Engineer: The target is a Nudix hydrolase domain-containing protein.

Target sequence: MKERVRAVLVTPNDTTLVIKRVRPGIDPYWVIVGGGVEESDATREEALLREVREEIAGDAEIVRLFHETENAKGEKEYFYLARIDTWDFDRRTGPEFARTDRGEYILEEVPLTAEAIANLNLLPREISTVLRQALDRGSLLAV

Starting minibinder: MPFDGMNIEELREFIRSVAREGFAASRQDDRNGGRKSPRTIELLALLKAADARLREMRREARARQ

A model of the two together, with the target as the first chain:
Amino acid sequence: MKERVRAVLVTPNDTTLVIKRVRPGIDPYWVIVGGGVEESDATREEALLREVREEIAGDAEIVRLFHETENAKGEKEYFYLARIDTWDFDRRTGPEFARTDRGEYILEEVPLTAEAIANLNLLPREISTVLRQALDRGSLLAV
Amino acid sequence: MPFDGMNIEELREFIRSVAREGFAASRQDDRNGGRKSPRTIELLALLKAADARLREMRREARARQ
């Protein structure tokens, strides 16, 4: 079974970092930073930290695993809450990362509020619901 | 820069405001065919500069302790 890890990244500004996908013929959608666990990763947590370093040149501090799900391909997805102090917008907004055969990947910083999350087409939709509920209850950032 | 003279808390609030405005501008661009407008490009550059300034100020504050 293939595994994927995703980081809900919380900045010092009470914002979060998300990846906007822009592909021809498809409405824009947003995903959370992350990717597949590789054989070279010792743990899911190390895979997560590697993905954050590779995609946005960031050093994250994992707070906790807060959600698990299975995607349409039958892959397990593990969602972590993580703090992040530094990242590089040019990794996902620079010309060399903005254009791929699979479309554009754009790093965006958005307010970490239920309203802002609700205004994203954030995929998978389950994570949008879970995040908004936690933000409405004040439980996500209490940790 | 518009954030010259701000303390850390003021800069954090400024960054949240720019992020909100940038998100709104980006959503408007999506409605207008997806091309980044000059306003969105300006807000993204401002956000990048403000985040960099905040990190610099935090380093300076730690060095004084």

Analyst: All structures and binding outcomes here are computed predictions, not measurements.

Engineer: Does the binder's p.Phe23Val variant bind more tightly than the starting design?

Analyst: No; predicted binding is far weaker. Phe23 rests against the target's Val110, Asn119 and Leu120. The variant has no reliable pose, but valine is probably too short to cover that largely hydrophobic patch.

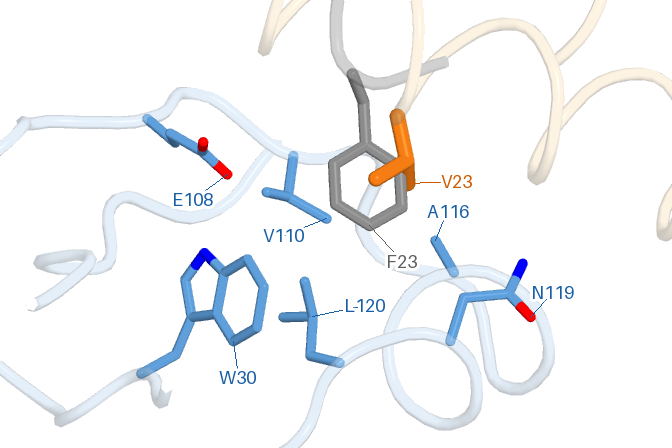
The p.Phe23Val site, old side chain gray and new orange, with target residues including Val110, Asn119 and Leu120 in blue. Throughout, dashed lines are the polar contacts of just the one model drawn; the description keeps to bonds found in a majority of the models.

Engineer: Would p.Leu47Phe with p.Arg55Ser tighten or loosen the grip?

Analyst: Loosen it greatly, by prediction. Leu47 touches target Phe89 and Glu109, and Arg55 touches target Thr86. Phenylalanine may crowd its site, or serine leave a gap; no dependable structure settles which.

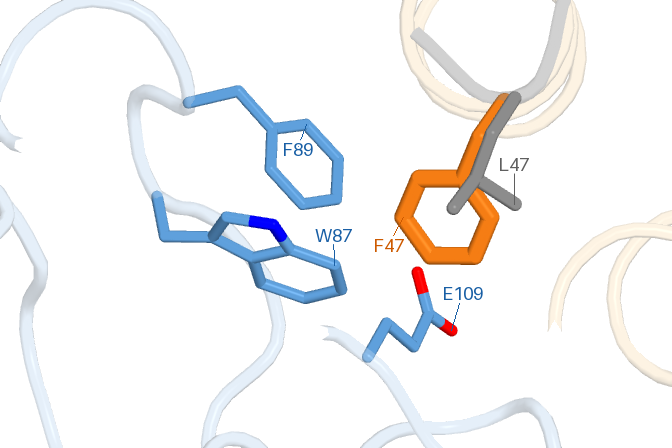
The p.Leu47Phe mutation, overlaid on the earlier pose, with target Trp87, Phe89 and Glu109.

Engineer: Which way does p.Arg12Tyr shift affinity?

Analyst: Downward; affinity likely drops sharply. Arg12 hydrogen-bonds to the target's Pro12 backbone and pairs with its Asp14. Tyrosine's placement is uncertain, but it lacks arginine's charge and flexible reach, which may matter here.

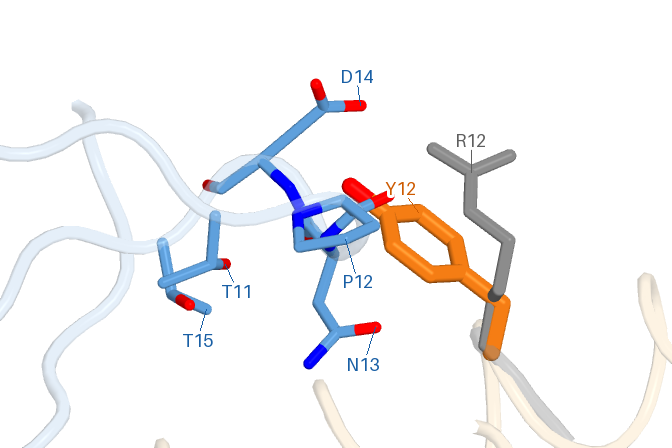
The p.Arg12Tyr mutation, overlaid on the earlier pose, with target Pro12, Asn13 and Asp14.

Engineer: Does p.Leu47Asn with p.Arg58Tyr improve, impair or maintain binding?

Analyst: Likely impairs it severely, leaving no credible pose. Polar asparagine may replace leucine's packing poorly, while tyrosine cannot keep Arg58's salt bridge to target Asp85. Neither mutation can be blamed alone.

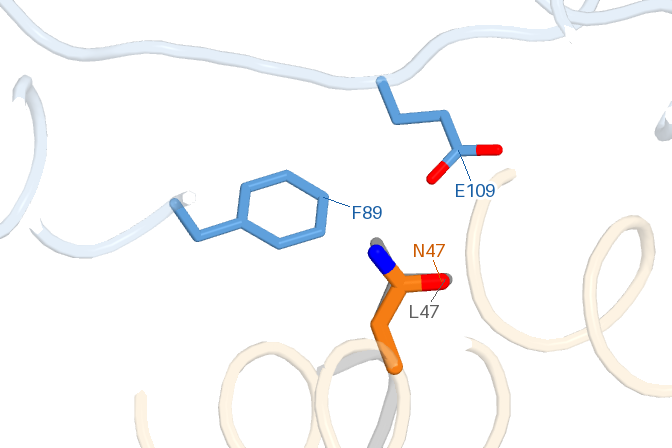
The p.Leu47Asn mutation, overlaid on the earlier pose, with target Phe89 and Glu109.

Engineer: After p.Ala19Gln and p.Ser26Val, does the binder bind more or less avidly?

Analyst: Much less avidly, predictions suggest. Ala19 grazes target Thr15, Glu109 and Pro111, so glutamine may not fit. Valine lacks the hydroxyl linking Ser26 to target Lys20 and Glu108. The new contacts are unresolved.

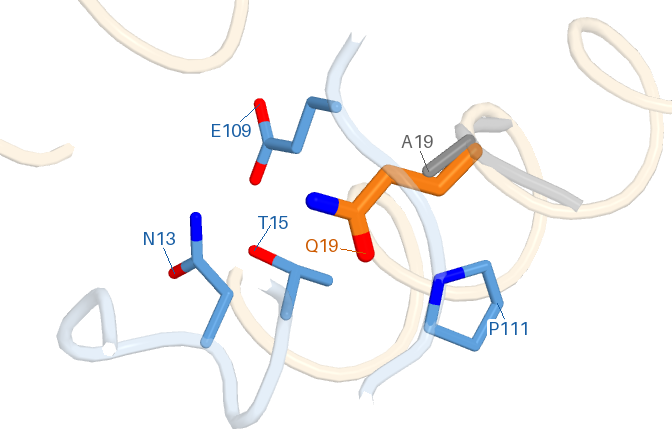
The p.Ala19Gln mutation, overlaid on the earlier pose, with target Thr15, Glu109 and Pro111.

Engineer: Does p.Arg12Ile with p.Arg16Glu make binding tighter?

Analyst: No; modelled binding is weaker, and the pose uncertain. Both arginines form salt bridges with target Asp14 and hydrogen bonds to the neighbouring backbone. Both positive charges go, and glutamate could repel that aspartate.

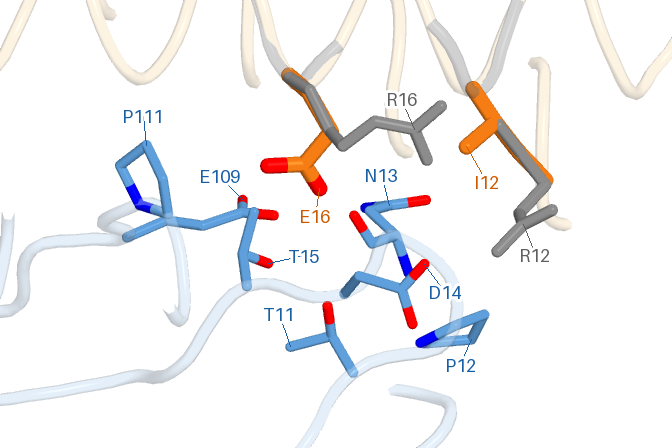
The p.Arg12Ile and p.Arg16Glu mutations, overlaid on the earlier pose, with target Pro12, Asn13 and Asp14.

Engineer: Would p.Thr40Ser with p.Asp51Asn tighten or loosen the grip?

Analyst: Tighten it greatly, by prediction, so this becomes the incumbent. Asp51 sits near target Glu109, like charge against like. Neutral asparagine hydrogen-bonds to that glutamate while still bonding to target Asn13 and leaning on its Trp87. Relieved repulsion is plausible, since position 40 makes no lasting contact, though neither mutation is isolated. Elsewhere, binder Arg16 and Arg27 gain packing, while Arg12 loses its salt bridge, Ser26 its bond to target Glu108, and Leu47 its contact with target Phe89.

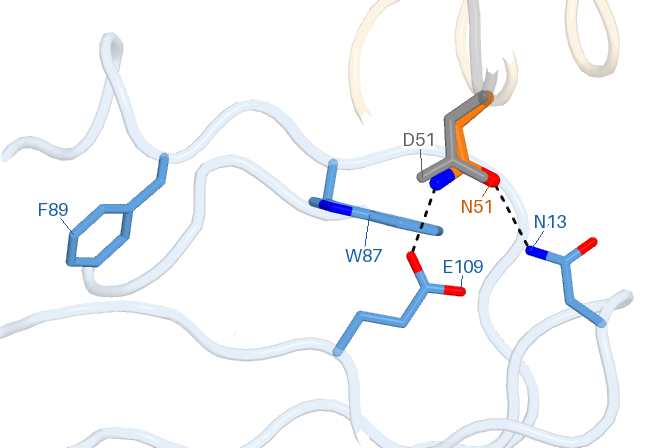
The p.Asp51Asn site with target Asn13, Trp87 and Glu109.

Engineer: With both mutations carried forward, which way does p.Arg58His shift affinity?

Analyst: Neither direction; affinity is likely unchanged. Histidine gives up the contact with target Pro12 and the bridge to its Asp85, suggesting arginine gains little from them. The incumbent stays.

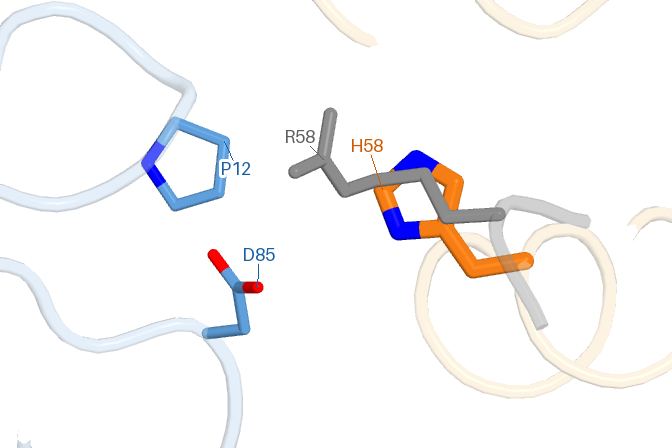
The p.Arg58His site with target Pro12 and Asp85.

Engineer: Estimate whether p.Arg27Met improves, impairs or maintains binding.

Analyst: Likely maintains it, so Arg27 stays. Arginine lies against target Trp30 and Leu120 and pairs with Glu108, but approaches the target's positive Lys20. Methionine touches target Asn119 instead, and binder Ser26 gains hydrogen bonds to that lysine. The changes may cancel.

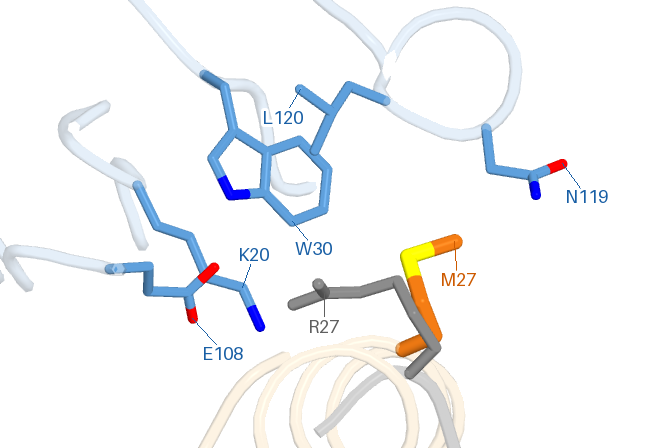
The p.Arg27Met site with target Lys20, Trp30, Glu108, Asn119 and Leu120.

Engineer: After p.Asp30Gly, is binding more or less avid?

Analyst: Far less avid, as modelled. The salt bridge to target Lys20 disappears, and glycine only brushes that lysine and target Pro28. Binder Phe23 also shifts its contacts. Losing the charge pair probably hurts, and glycine may destabilize the helix.

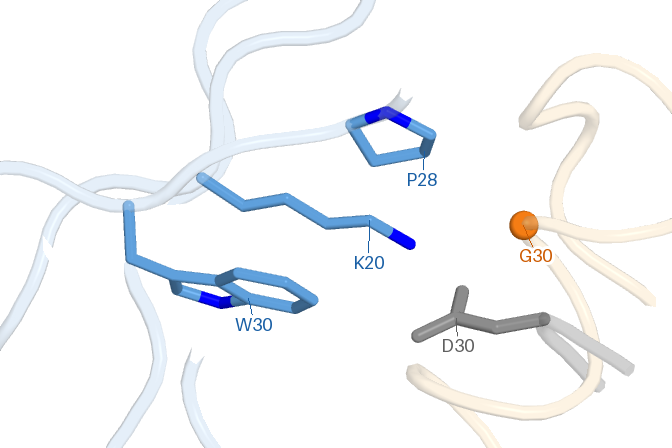
The p.Asp30Gly site with target Lys20, Pro28 and Trp30.

Engineer: Does p.Phe23Trp with p.Lys48Arg bind more tightly than the incumbent?

Analyst: No; predicted binding is weaker. Phe23 now nestles among target Val110, Pro111, Ala116, Asn119 and Leu120. Bulkier tryptophan loses the valine and leucine while reaching target Glu115, and arginine drops Lys48's bridge to target Asp90. Either could contribute.

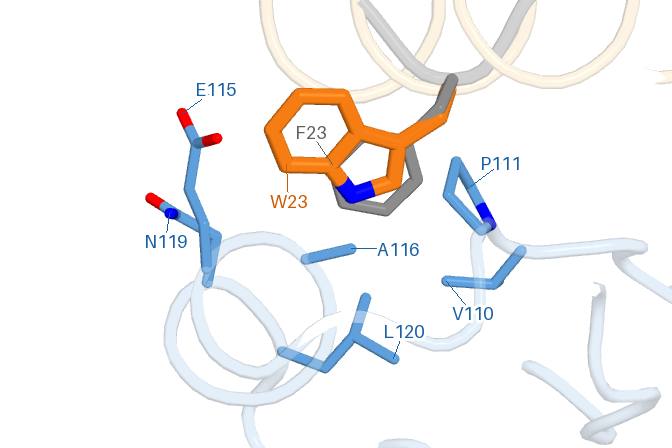
The p.Phe23Trp site with target Val110, Pro111, Glu115 and Leu120.

Engineer: Would p.Asn51Lys tighten or loosen the grip?

Analyst: Loosen it greatly, by prediction. Lysine gains a salt bridge to target Glu109 but abandons the target's Asn13 and Trp87. Binder Leu47, Lys48 and Arg58 also lose contacts, suggesting the longer chain unseats the second helix.

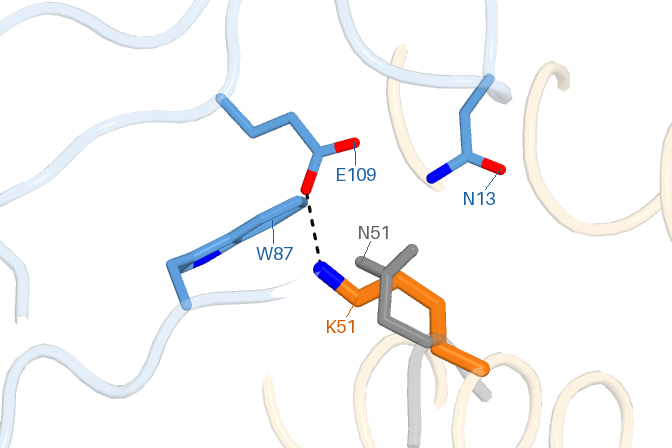
The p.Asn51Lys site with target Asn13, Trp87 and Glu109.

Engineer: Predict how p.Arg16Met with p.Ala19Glu shifts affinity.

Analyst: Downward; affinity likely falls steeply, with no trustworthy pose. Methionine cannot keep Arg16's salt bridge to target Asp14, and glutamate would bring bulk and negative charge near target Glu109. Both may hurt.

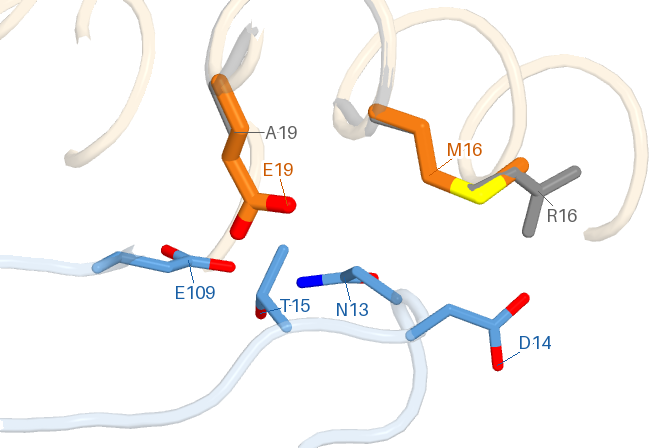
The p.Arg16Met and p.Ala19Glu mutations, overlaid on the earlier pose, with target Asp14, Thr15 and Glu109.

Engineer: Does p.Phe23Glu improve, impair or maintain binding?

Analyst: Likely impairs it severely. The variant cannot be placed reliably, but swapping the ring for a carboxylate beside target Val110 and Leu120 presumably sacrifices packing and strips water from a charge.

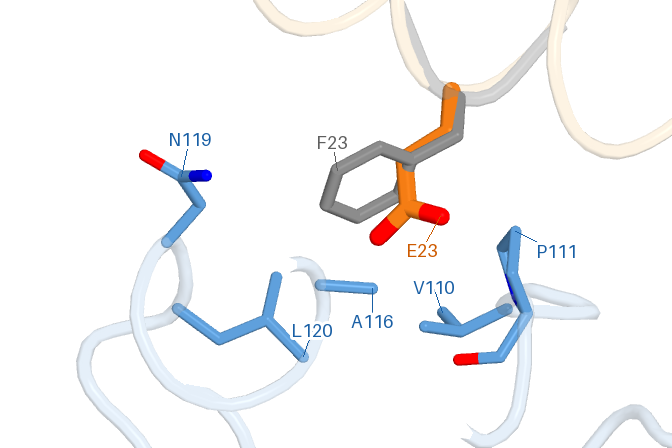
The p.Phe23Glu mutation, overlaid on the earlier pose, with target Val110, Ala116 and Leu120.

Engineer: After p.Phe14Tyr and p.Asn51Gln, does it bind more or less avidly?

Analyst: Much less avidly, predictions suggest. Binder position 14 has no stable target contact either way, and glutamine keeps asparagine's partners, target Asn13, Trp87 and Glu109. The contacts don't explain this trial.

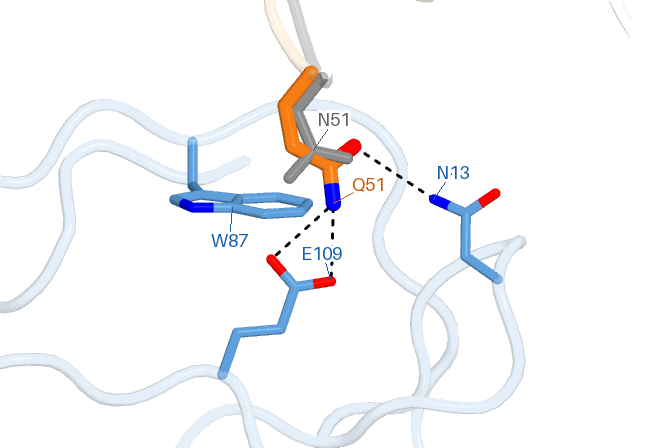
The p.Asn51Gln site with target Asn13, Trp87 and Glu109.

Engineer: Does the p.Arg58Phe variant bind more tightly?

Analyst: Yes, it is predicted to, and it becomes the incumbent. Phenylalanine forfeits the salt bridge but lies against both target Pro12 and Asp85. A broad nonpolar ring may suit this surface better than flexible arginine or smaller, more polar histidine.

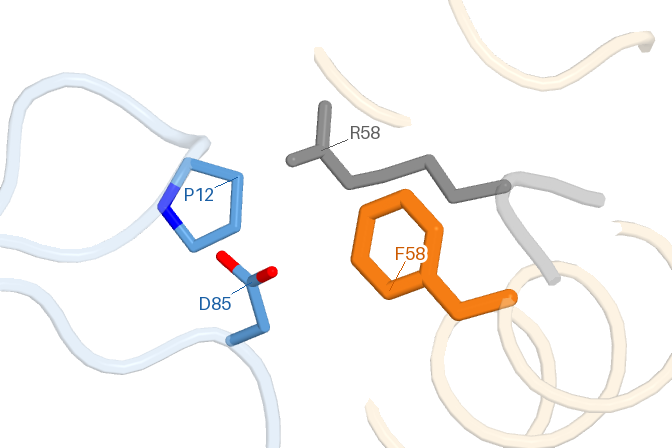
The p.Arg58Phe site with target Pro12 and Asp85.

Engineer: On that incumbent, would p.Arg20Val tighten or loosen the grip?

Analyst: Neither, likely. Arginine skims target Pro111, whereas valine settles against it, and binder Leu54 meets target Pro12. The extra packing brings no clear predicted benefit, so Arg20 stays.

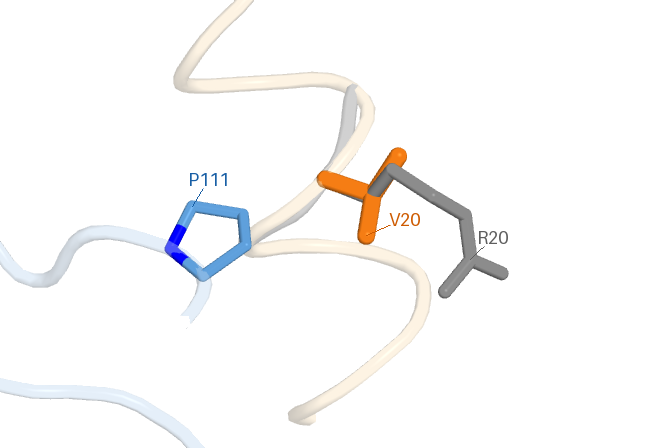
The p.Arg20Val site with target Pro111.

Engineer: Which way does p.Arg27Val with p.Asn51Lys shift affinity?

Analyst: Downward; affinity likely drops sharply, and no convincing pose emerges. Valine cannot keep Arg27's bridge to target Glu108, although methionine loses it harmlessly. Lysine at 51 is damaging alone in the earlier trial, making it the stronger suspect.

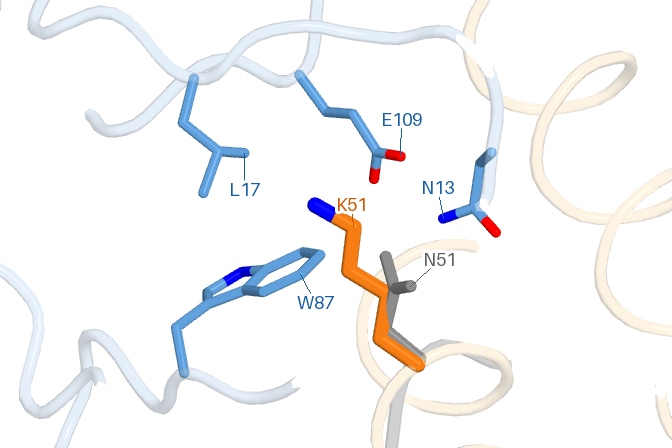
The p.Asn51Lys mutation, overlaid on the earlier pose, with target Asn13, Trp87 and Glu109.

Engineer: Estimate whether p.Ala19Ser with p.Ser26Met improves, impairs or maintains binding.

Analyst: Likely impairs it severely. Ala19 lightly touches target Thr15, Glu109 and Pro111, and Ser26 now just grazes target Glu108. Added polarity at 19 or bulk at 26 may fit poorly, but the variant's geometry is uncertain.

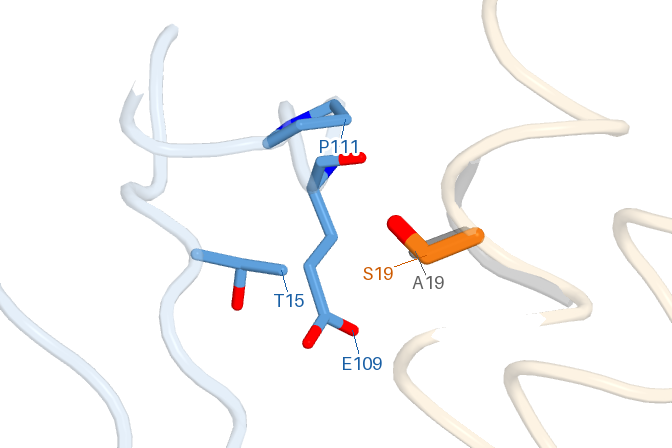
The p.Ala19Ser mutation, overlaid on the earlier pose, with target Thr15, Glu109 and Pro111.

Engineer: Which design is best overall?

Analyst: The one carrying p.Thr40Ser, p.Asp51Asn and p.Arg58Phe. Its interface is confidently modelled, and its predicted binding is far better than the starting design's.

Final sequence: MPFDGMNIEELREFIRSVAREGFAASRQDDRNGGRKSPRSIELLALLKAANARLREMFREARARQ

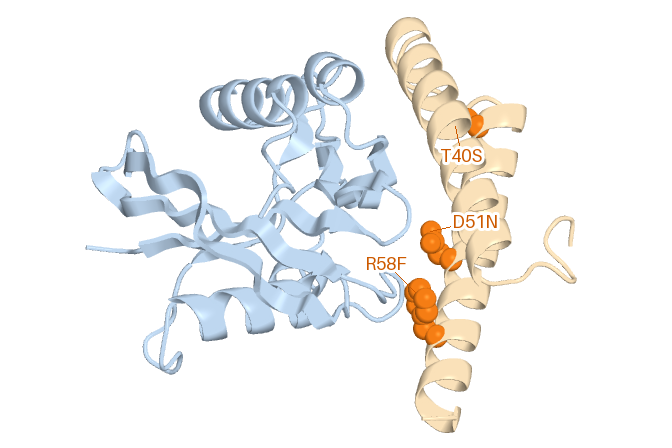
The final complex, target pale blue and binder pale orange, with binder Ser40, Asn51 and Phe58 side chains as orange spheres.

Engineer: What does this target want from a binder?

Analyst: On the first helix, the predictions favor phenylalanine at 23 for the hydrophobic patch around target Val110 and Leu120, arginines at 12 and 16 for the target's Pro12 to Asp14 stretch, and aspartate at 30 opposite target Lys20. On the second, they favor a short, neutral amide at 51, linking target Asn13 and Glu109, and phenylalanine at 58 against target Pro12.

Small residues at binder positions 19 and 26, along with Leu47 and Lys48, look worth keeping, though that evidence comes from paired mutations. Binder position 20 tolerates valine, and 27 methionine. The predictions argue against shrinking or charging position 23, removing the charge at 30, or placing lysine at 51, where a new salt bridge comes at the expense of the surrounding contacts.